# Reading the interface between a nanobody and an acyl carrier protein

The target is an acyl carrier protein from Actinomycetota: MRKKGELVSDHTYEDRLAIREALQQFGRLNRPVAQLSDDSDLFAVGFTSHATVNVMLAIEDALDIEFPDELLNRSTFASIDSLAGAVQLSRGQL

The starting binder is a 120-residue nanobody (VHH): EVQLVESGGGLVQPGGSLRLSCAASGFVRRILLYAWFRQAPGKEREFVAESLRGFFSDYGASVVGRFTMSRDDSKNTVYLQMNSLRAEDTAVYYCAAIVRPGIGRVRDYWGQGTLVTVSS

Structure prediction before any mutation:
């Protein structure tokens, strides 16, 4: 039973919450994370190489995952959506 | 453990160009980020450029538009192309790497530096 049908799976909400918290703490973006949609271009709002590393490590720590090397590219870090997709792929990679 | 060896420093006239290299060896597959820093005598170490694995570079305000960083991951080497050099660019240039030794941990490794002197 997909209890309450409308409940987003635990991973989906958990993933996006962790991503937003990591961006808020470490992203050094030029806008509040609350003003971003999940498809907002993070590099357009100030995401730097150094901040990207810190955000990635915070996500990995919070969700107990490690991003595979093949996902360490610009498109993965371009938005909350792409980060969430990379998290899902990382869970399936073991 | 990672070892970084810089090369390409030397004496150059104002307006000239130099290309620095940083060759990485050892545990290189877990390098996430390469960076260049510089330190002039009697000054604090200054950020110059950084490149996250495989996609883009960020630059310090004093060098943006004049310096370009590039990577050749097949050779575990990064480069710093320095154009339109000025006397204020005179410094020892250091290559640094951030390595992911395990989940949630990073380590910084530093080269020994290469001297760049910009003088008439």
């Amino acid at each position: 039973m997909r209890k309450k049908g409308e409940l987003v799976s635990d991973h989906t909400y958990e993933d996006r919450l962790a991503i937003r918290e990591a961006l808020q703490q470490f992203g050094r973006l030029n806008r509040p994370v609350a003003q971003l949609s999940d498809d907002s271009d993070l590099f357009a709002v100030g995401f730097t190489s150094h901040a990207t590393v810190n955000v990635m490590l915070a996500i990995e720590d919070a969700l107990d995952i490690e991003f595979p090397d093949e996902l360490l590219n610009r498109s993965t870090f371009a938005s909350i959506d792409s980060l969430a997709g990379a998290v899902q792929l990382s869970r399936g990679q073991l | 453990e990672v070892q970084l060896v810089e090369s390409g420093g030397g004496l150059v006239q104002p307006g000239g160009s130099l290309r620095l290299s940083c060759a990485a060896s050892g545990f290189v597959r877990r390098i996430l980020l390469y960076a260049w820093f510089r330190q002039a005598p009697g000054k604090e170490r200054e950020f110059v450029a950084e490149s996250l694995r495989g996609f883009f570079s960020d630059y310090g305000a004093s060098v943006v538009g004049r310096f370009t960083m590039s990577r050749d991951d097949s050779k575990n080497t990064v480069y710093l192309q320095m154009n339109s050099l000025r006397a204020e660019d005179t410094a020892v240039y250091y290559c640094a790497a951030i390595v992911r030794p395990g989940i949630g941990r990073v380590r910084d490794y530093w080269g020994q530096g290469t001297l760049v002197t910009v003088s008439s």

Residues are numbered sequentially along each chain, rather than by an antibody scheme. The site on the target combines a hydrophobic surface (Val53, Met56, Leu57, Leu72, Phe77) with acidic residues (Glu60, Glu66, Asp69) and other polar side chains (Ser49, His50, Thr52, Asn73, Arg74). In the starting complex, the binder's CDR1 touches Ser49, Val53, Met56 and Glu66. Its CDR2 covers Phe43, the region from Thr48 to Val53 and the stretch from Leu72 to Arg74, while CDR3 reaches Leu57, Glu60 and Glu66.

All structures and outcomes described here are model predictions, and none has been measured. Each mutant is built on, and compared with, the baseline, meaning the best design up to that point. Replacements always refer to the binder.

## CDR2 and the surface around Leu72

Introduced into the binder, F55Y gives a predicted affinity that is essentially conserved. Phe55 of CDR2 lies against the target's Asn73 and Arg74, whereas tyrosine keeps only Asn73. Nearby, the binder's Leu52 exchanges Thr52 and Val53 for Phe77. The added hydroxyl finds no hydrogen-bond partner on the target and seems to offer little. The starting design remains the baseline.

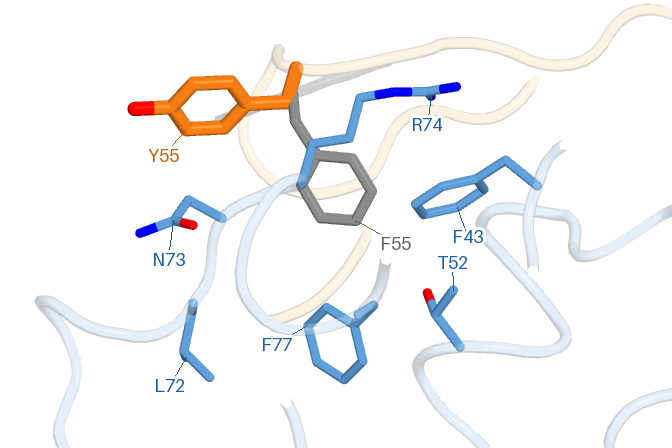
F55Y near the target's Asn73 and Arg74, with the old side chain in gray, the new one in orange and target residues in blue. Dashes in these pictures mark polar contacts in a single prediction; only those that persist from model to model count as bonds in the text.

As far as binding the target goes, R53F is predicted to be beneficial. Arg53 of CDR2 rests on the target's Leu72 without forming a salt bridge, while phenylalanine contacts Met56, Leu72 and Phe77. An aromatic ring probably suits this nonpolar cluster better than a charged group that needs water or a partner. CDR1 also rearranges: the binder's Arg30 moves from Glu66 to Asp69, and Arg29 takes over Glu66. In CDR3, Ile98 gains contact with Val53. R53F is carried forward.

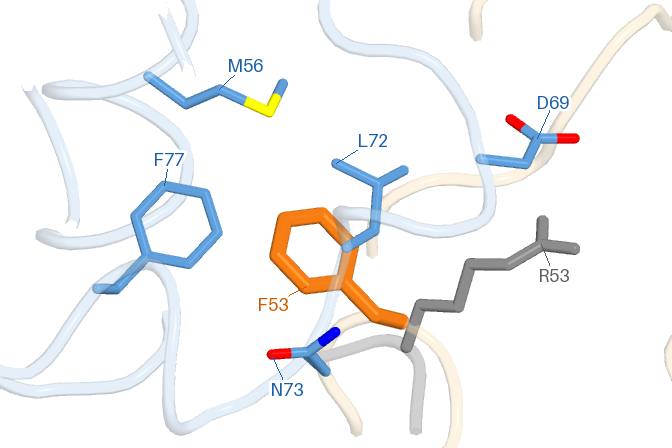
R53F with the target's Met56, Leu72 and Phe77.

Computationally, the binder carrying F55L/F56D binds favorably compared with the baseline. Phe55, by now touching the target's Leu72 and Asn73, becomes a leucine that touches Asn73 alone. Position 56 leaves Phe43 and, as aspartate, lies against Arg74, an electrostatically reasonable neighbor, although no salt bridge is modelled. The binder's Phe53 extends to Thr52 and Asn73, and Arg30 settles on Leu72. Removing the bulky rings may let the loop seat better, but neither replacement can be credited separately. Both join the baseline.

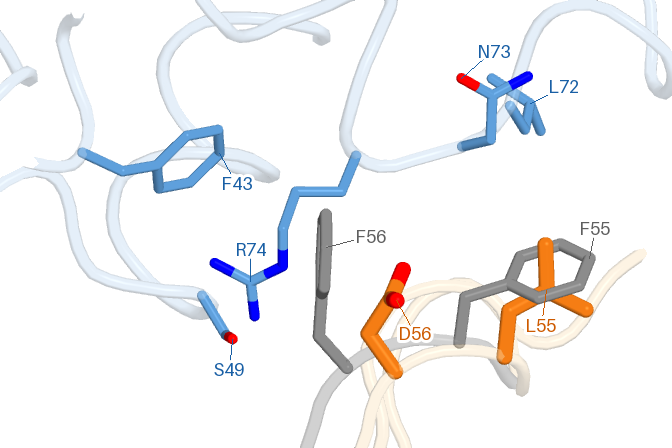
F55L/F56D near the target's Phe43, Asn73 and Arg74.

## Positions 52 and 53 and the adjoining CDR1

The predicted affinity of the R30S/L52M mutant, set against the baseline, comes out far behind. Arg30 forms a salt bridge with the target's Asp69 and leans on Leu72; the short, neutral serine only grazes them. Met52 retains the leucine's contacts with Ser49 and Thr52 and adds Val53, but the binder's Phe53 loses Thr52. The missing salt bridge is a plausible cost, though this mutant alone cannot apportion the loss. The pair is discarded.

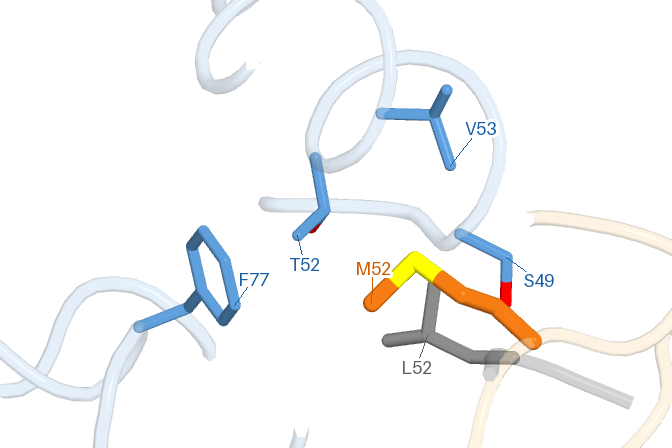
The L52M replacement of R30S/L52M, beside the target's Ser49, Thr52 and Val53.

Introduced on its own, L52M gives a computed affinity that is compromised. Methionine again adds the target's Val53 to Ser49 and Thr52, and the binder's Leu33 and Phe53 also reach Val53. However, Phe53 loses Thr52 and Asn73, and Asp56 loses Arg74, so the longer side chain appears to unsettle the rest of CDR2. Leucine stays. Since the preceding double mutant falls further, R30S probably carries a penalty of its own.

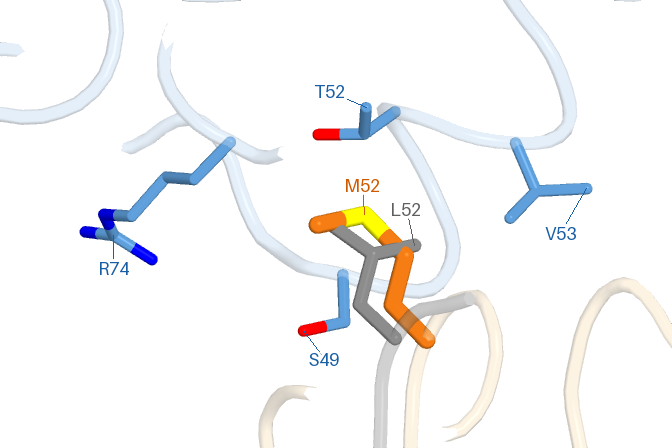
L52M with the target's Ser49, Thr52, Val53 and Arg74.

For predicted binding, F53K is strongly detrimental. Phe53 sits among the target's Thr52, Met56, Leu72, Asn73 and Phe77, and with lysine in its place the complex can no longer be modelled with confidence. A flexible, charged chain is presumably a poor substitute for a ring on this largely nonpolar surface. The baseline is unchanged.

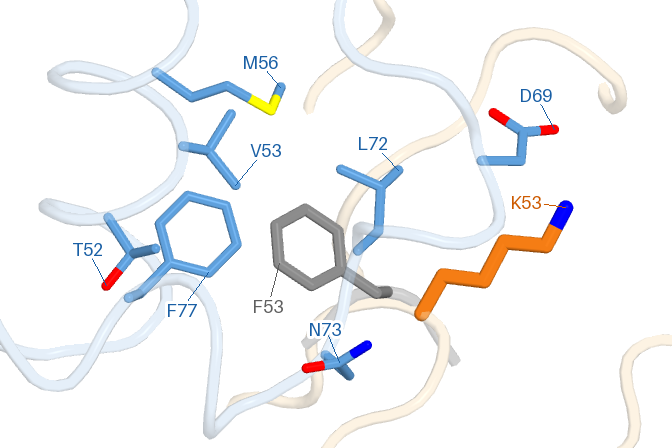
F53K with the target's Met56, Asp69, Leu72 and Phe77.

In the calculations, the binder carrying R29Y/L33F binds much less favorably than the baseline. Tyr29 only brushes the target's Glu66, with which arginine forms a salt bridge. Leu33 touches His50, and phenylalanine spreads to Ser49 and Val53 as well, while the binder's Asp58 loses its hydrogen bond to Ser49. Either the lost charge or crowding by the new ring could be responsible. Neither CDR1 replacement is kept.

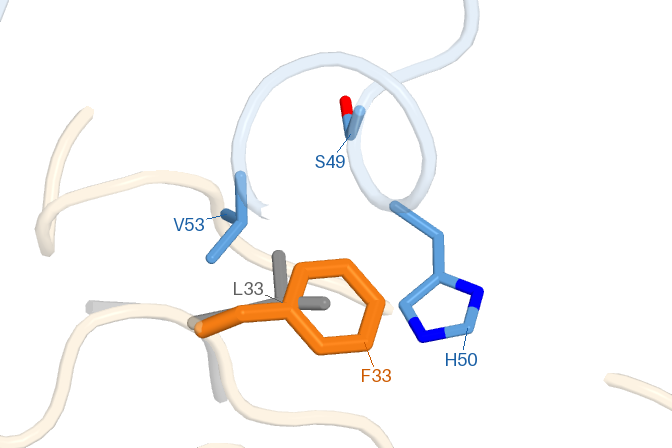
The L33F replacement of R29Y/L33F, with the target's Ser49, His50 and Val53.

Set against the baseline, the modelled affinity of L52M/F53K comes out behind. The binder shifts on the target: Lys53 abandons the phenylalanine's hydrophobic cluster for a salt bridge with Asp69, and Met52 leaves Ser49 to touch Thr52, Val53 and Phe77. The binder's Arg30 gives up Asp69 and Leu72 for Glu66, which Arg29 loses. This alternative arrangement may explain why the decline is milder than with F53K alone, but it is not adopted.

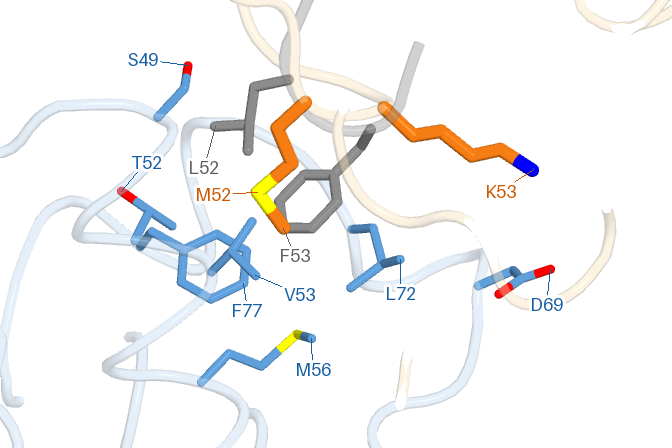
L52M/F53K with the target's Thr52, Val53, Asp69 and Phe77.

## The helix bearing His50, Val53 and Met56

Introduced into CDR1, L32G gives a predicted affinity that is severely compromised. Leu32 covers the target's Val53 and Met56, and the glycine mutant yields no reliable model of the complex. Glycine both removes the hydrophobic side chain and loosens the backbone, and either effect could matter. Leu32 is retained.

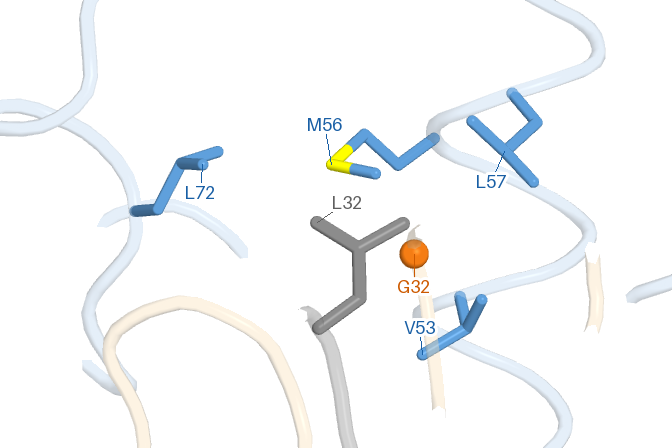
L32G with the target's Val53, Met56, Leu57 and Leu72.

As far as modelled binding goes, I98P is detrimental. Ile98 of CDR3 contacts the target's Val53, whereas proline meets His50 instead. The binder's Arg100 gains Leu57 and a salt bridge with Asp61, but Arg30 leaves Asp69 and Leu72 for Glu60, and Glu50 no longer rests on Ser49. The backbone constraint of proline may propagate across the interface, and the new salt bridges do not appear to compensate. Isoleucine stays.

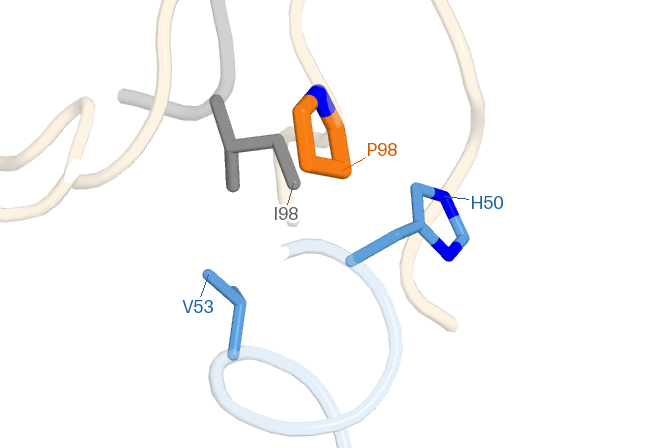
I98P with the target's His50 and Val53.

## The acidic edge and the neighboring hydrophobic surface

Computationally, the R29D/F53S binder compares very unfavorably with the baseline. No dependable binding geometry emerges, so the new contacts cannot be described. Aspartate would bring a negative charge toward the target's Glu66, the partner of Arg29, and serine is too small and polar to cover Met56, Leu72 and Phe77 as Phe53 does. Both are plausible liabilities, and the pair is set aside.

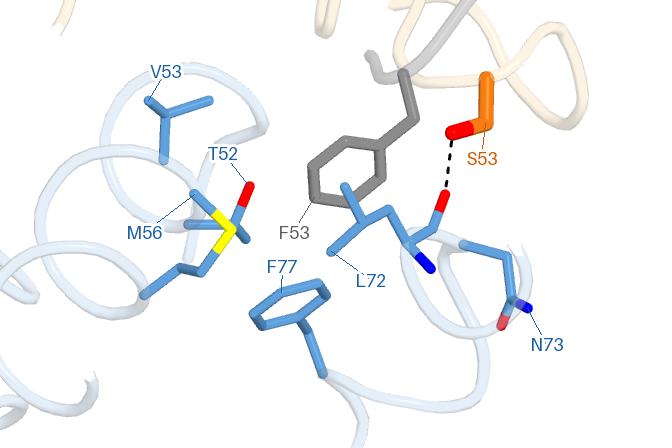
The F53S replacement of R29D/F53S, with the target's Met56, Leu72 and Phe77.

The expected affinity of R29K/R30H comes out well behind that of the baseline. The arginines pair with the target's Glu66 and Asp69, but neither new residue holds a stable contact, and the binder's Phe53 loses Thr52. Lysine keeps the charge with less reach and no guanidinium group, while histidine is shorter still and mostly neutral. The acidic edge therefore seems to prefer the arginine pair, which remains in place.

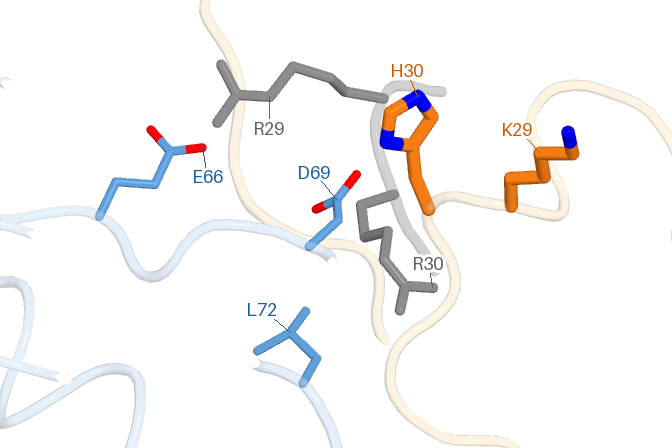
R29K/R30H with the target's Glu66, Asp69 and Leu72.

Introduced into CDR2, L52W gives a computed affinity that is greatly compromised. Tryptophan keeps the leucine's contacts with the target's Ser49 and Thr52, adds Phe43 and Phe77, and hydrogen-bonds to Ser49. Yet, just as with methionine, the binder's Phe53 loses Thr52 and Asn73, and Asp56 loses Arg74. A larger residue at position 52 apparently gains its contacts at its neighbors' expense. The mutant is not retained.

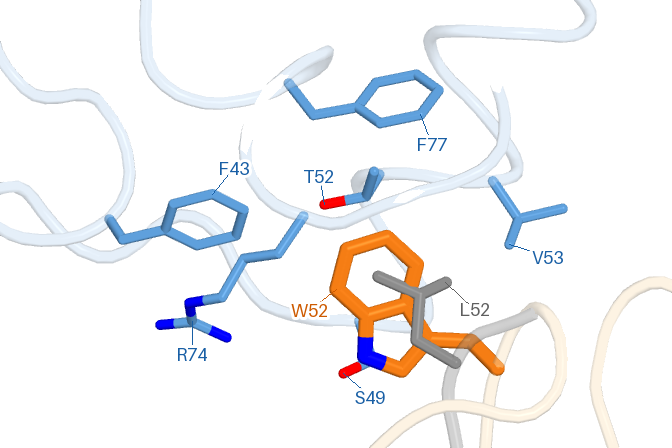
L52W with the target's Phe43, Ser49, Thr52 and Phe77.

For predicted binding, L32F/D56N is roughly neutral. Phe32 preserves the leucine's contacts with the target's Val53 and Met56 and adds Leu72, while Asn56 does not hold Arg74 as aspartate does. The binder's Ile98 and Asp108 gain contacts with His50, but Asp58 loses its hydrogen bond to Ser49 and Arg100 no longer lies against Glu66. Both replacements may be tolerated, or their effects may cancel. The baseline stands.

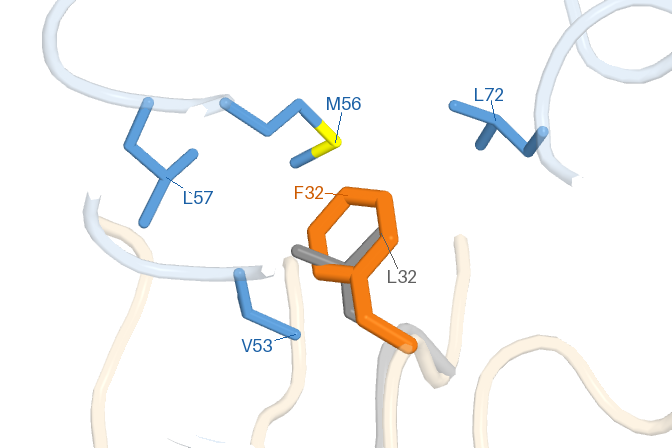
The L32F replacement of L32F/D56N, with the target's Val53, Met56 and Leu72.

## CDR3, Leu57 and the hydrophobic center

Computationally, the binder carrying Y34M/V106S binds more favorably than the baseline. Position 34 of CDR1 has no persistent target contact as either tyrosine or methionine, and Ser106 of CDR3 gives up the valine's contact with the target's Leu57. The gains lie elsewhere: the binder's Leu32 and Arg107 now meet Leu57, and Arg100 hydrogen-bonds to the backbone of Phe67. The effect is probably indirect, through loop shape, and cannot be assigned to either replacement. Both enter the baseline.

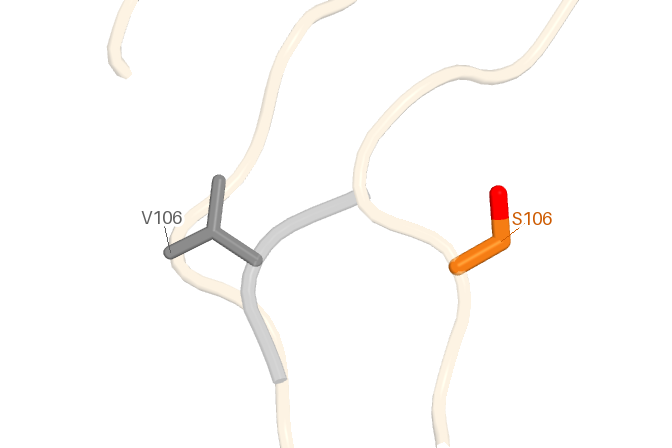
V106S, with the old binder laid onto the new pose and no target residue close enough to be drawn.

Set against this new baseline, the predicted affinity of F53K comes out far behind. Phenylalanine contacts the target's Met56, Leu72, Asn73 and Phe77, whereas lysine only skims Asp69 and Leu72. The binder's Arg30 again trades Asp69 and Leu72 for Glu66, and Arg29 loses its salt bridge. The ring thus seems to support the CDR1 arrangement as well as supplying its own contacts, and it is kept.

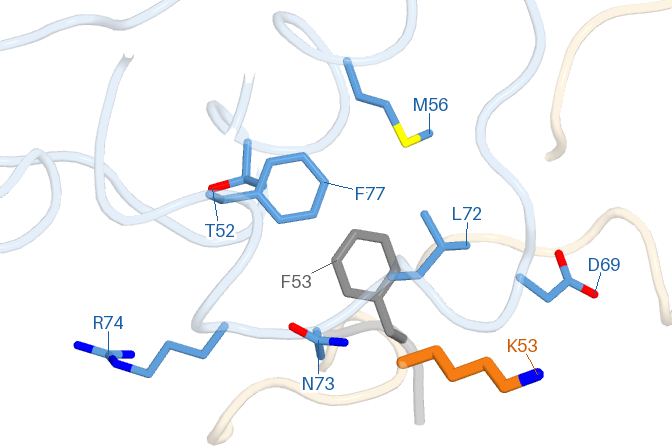
F53K with the target's Met56, Asp69, Leu72, Asn73 and Phe77.

Introduced together, L32M/R100L give a modelled affinity that is heavily compromised. Met32 keeps the target's Val53 and Met56 but loses Leu57, as does the binder's Arg107. Leu100 has no lasting contact, forfeiting the arginine's salt bridges with Glu60 and Glu66 and its hydrogen bond to the Phe67 backbone. Losing this polar network is the likelier cause, although the replacements are not tested apart. Neither is carried forward.

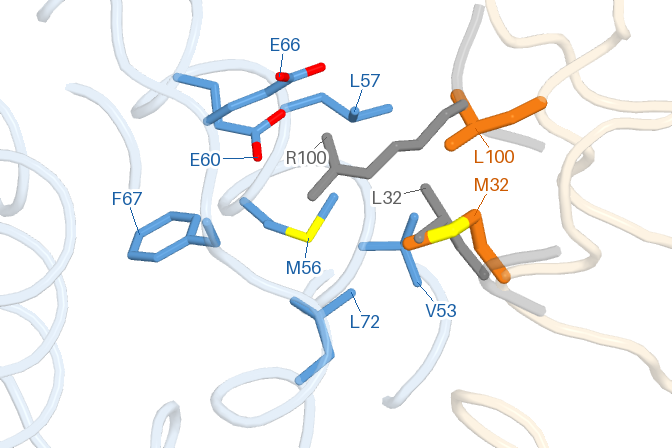
L32M/R100L with the target's Met56, Leu57, Glu60, Glu66 and Phe67.

## What the target asks of a binder

The best design overall carries Y34M/R53F/F55L/F56D/V106S: EVQLVESGGGLVQPGGSLRLSCAASGFVRRILLMAWFRQAPGKEREFVAESLFGLDSDYGASVVGRFTMSRDDSKNTVYLQMNSLRAEDTAVYYCAAIVRPGIGRSRDYWGQGTLVTVSS

Its interface is modelled with confidence, and it is predicted to bind far better than the starting nanobody.

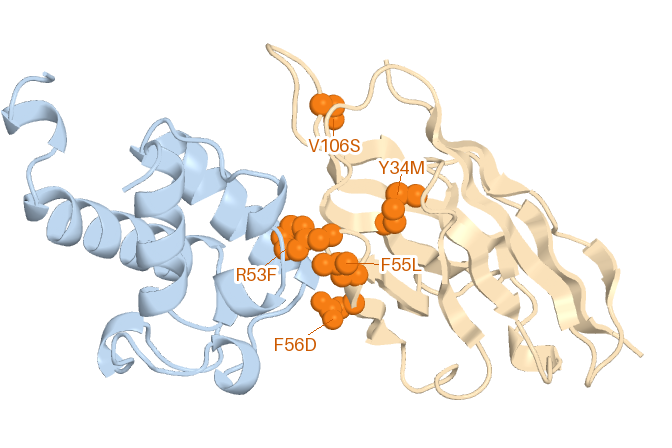
The final complex, with the target in pale blue, the binder in pale orange and the side chains that differ from the start as orange spheres.

The predictions favor a hydrophobic center bordered by arginines. The clearest preference is for phenylalanine at binder position 53, against the target's Met56, Leu72 and Phe77. Position 32 calls for a substantial nonpolar side chain, such as leucine, over Val53, Met56 and Leu57. Leu52 fits beside Ser49 and Thr52, and Ile98 beside His50 and Val53. Along the acidic edge, the models favor Arg29 for Glu66, Arg30 for Asp69 and Arg100 for Glu60 and Glu66, although this evidence comes from double mutants. Leu55 with Asp56, near Asn73 and Arg74, and Met34 with Ser106, acting indirectly, are supported only as pairs.

The predictions argue against lysine at position 53, glycine at 32, proline at 98 and removal of those arginines. They also disfavor methionine or tryptophan at 52, where extra contacts come with a poorer fit for the rest of CDR2.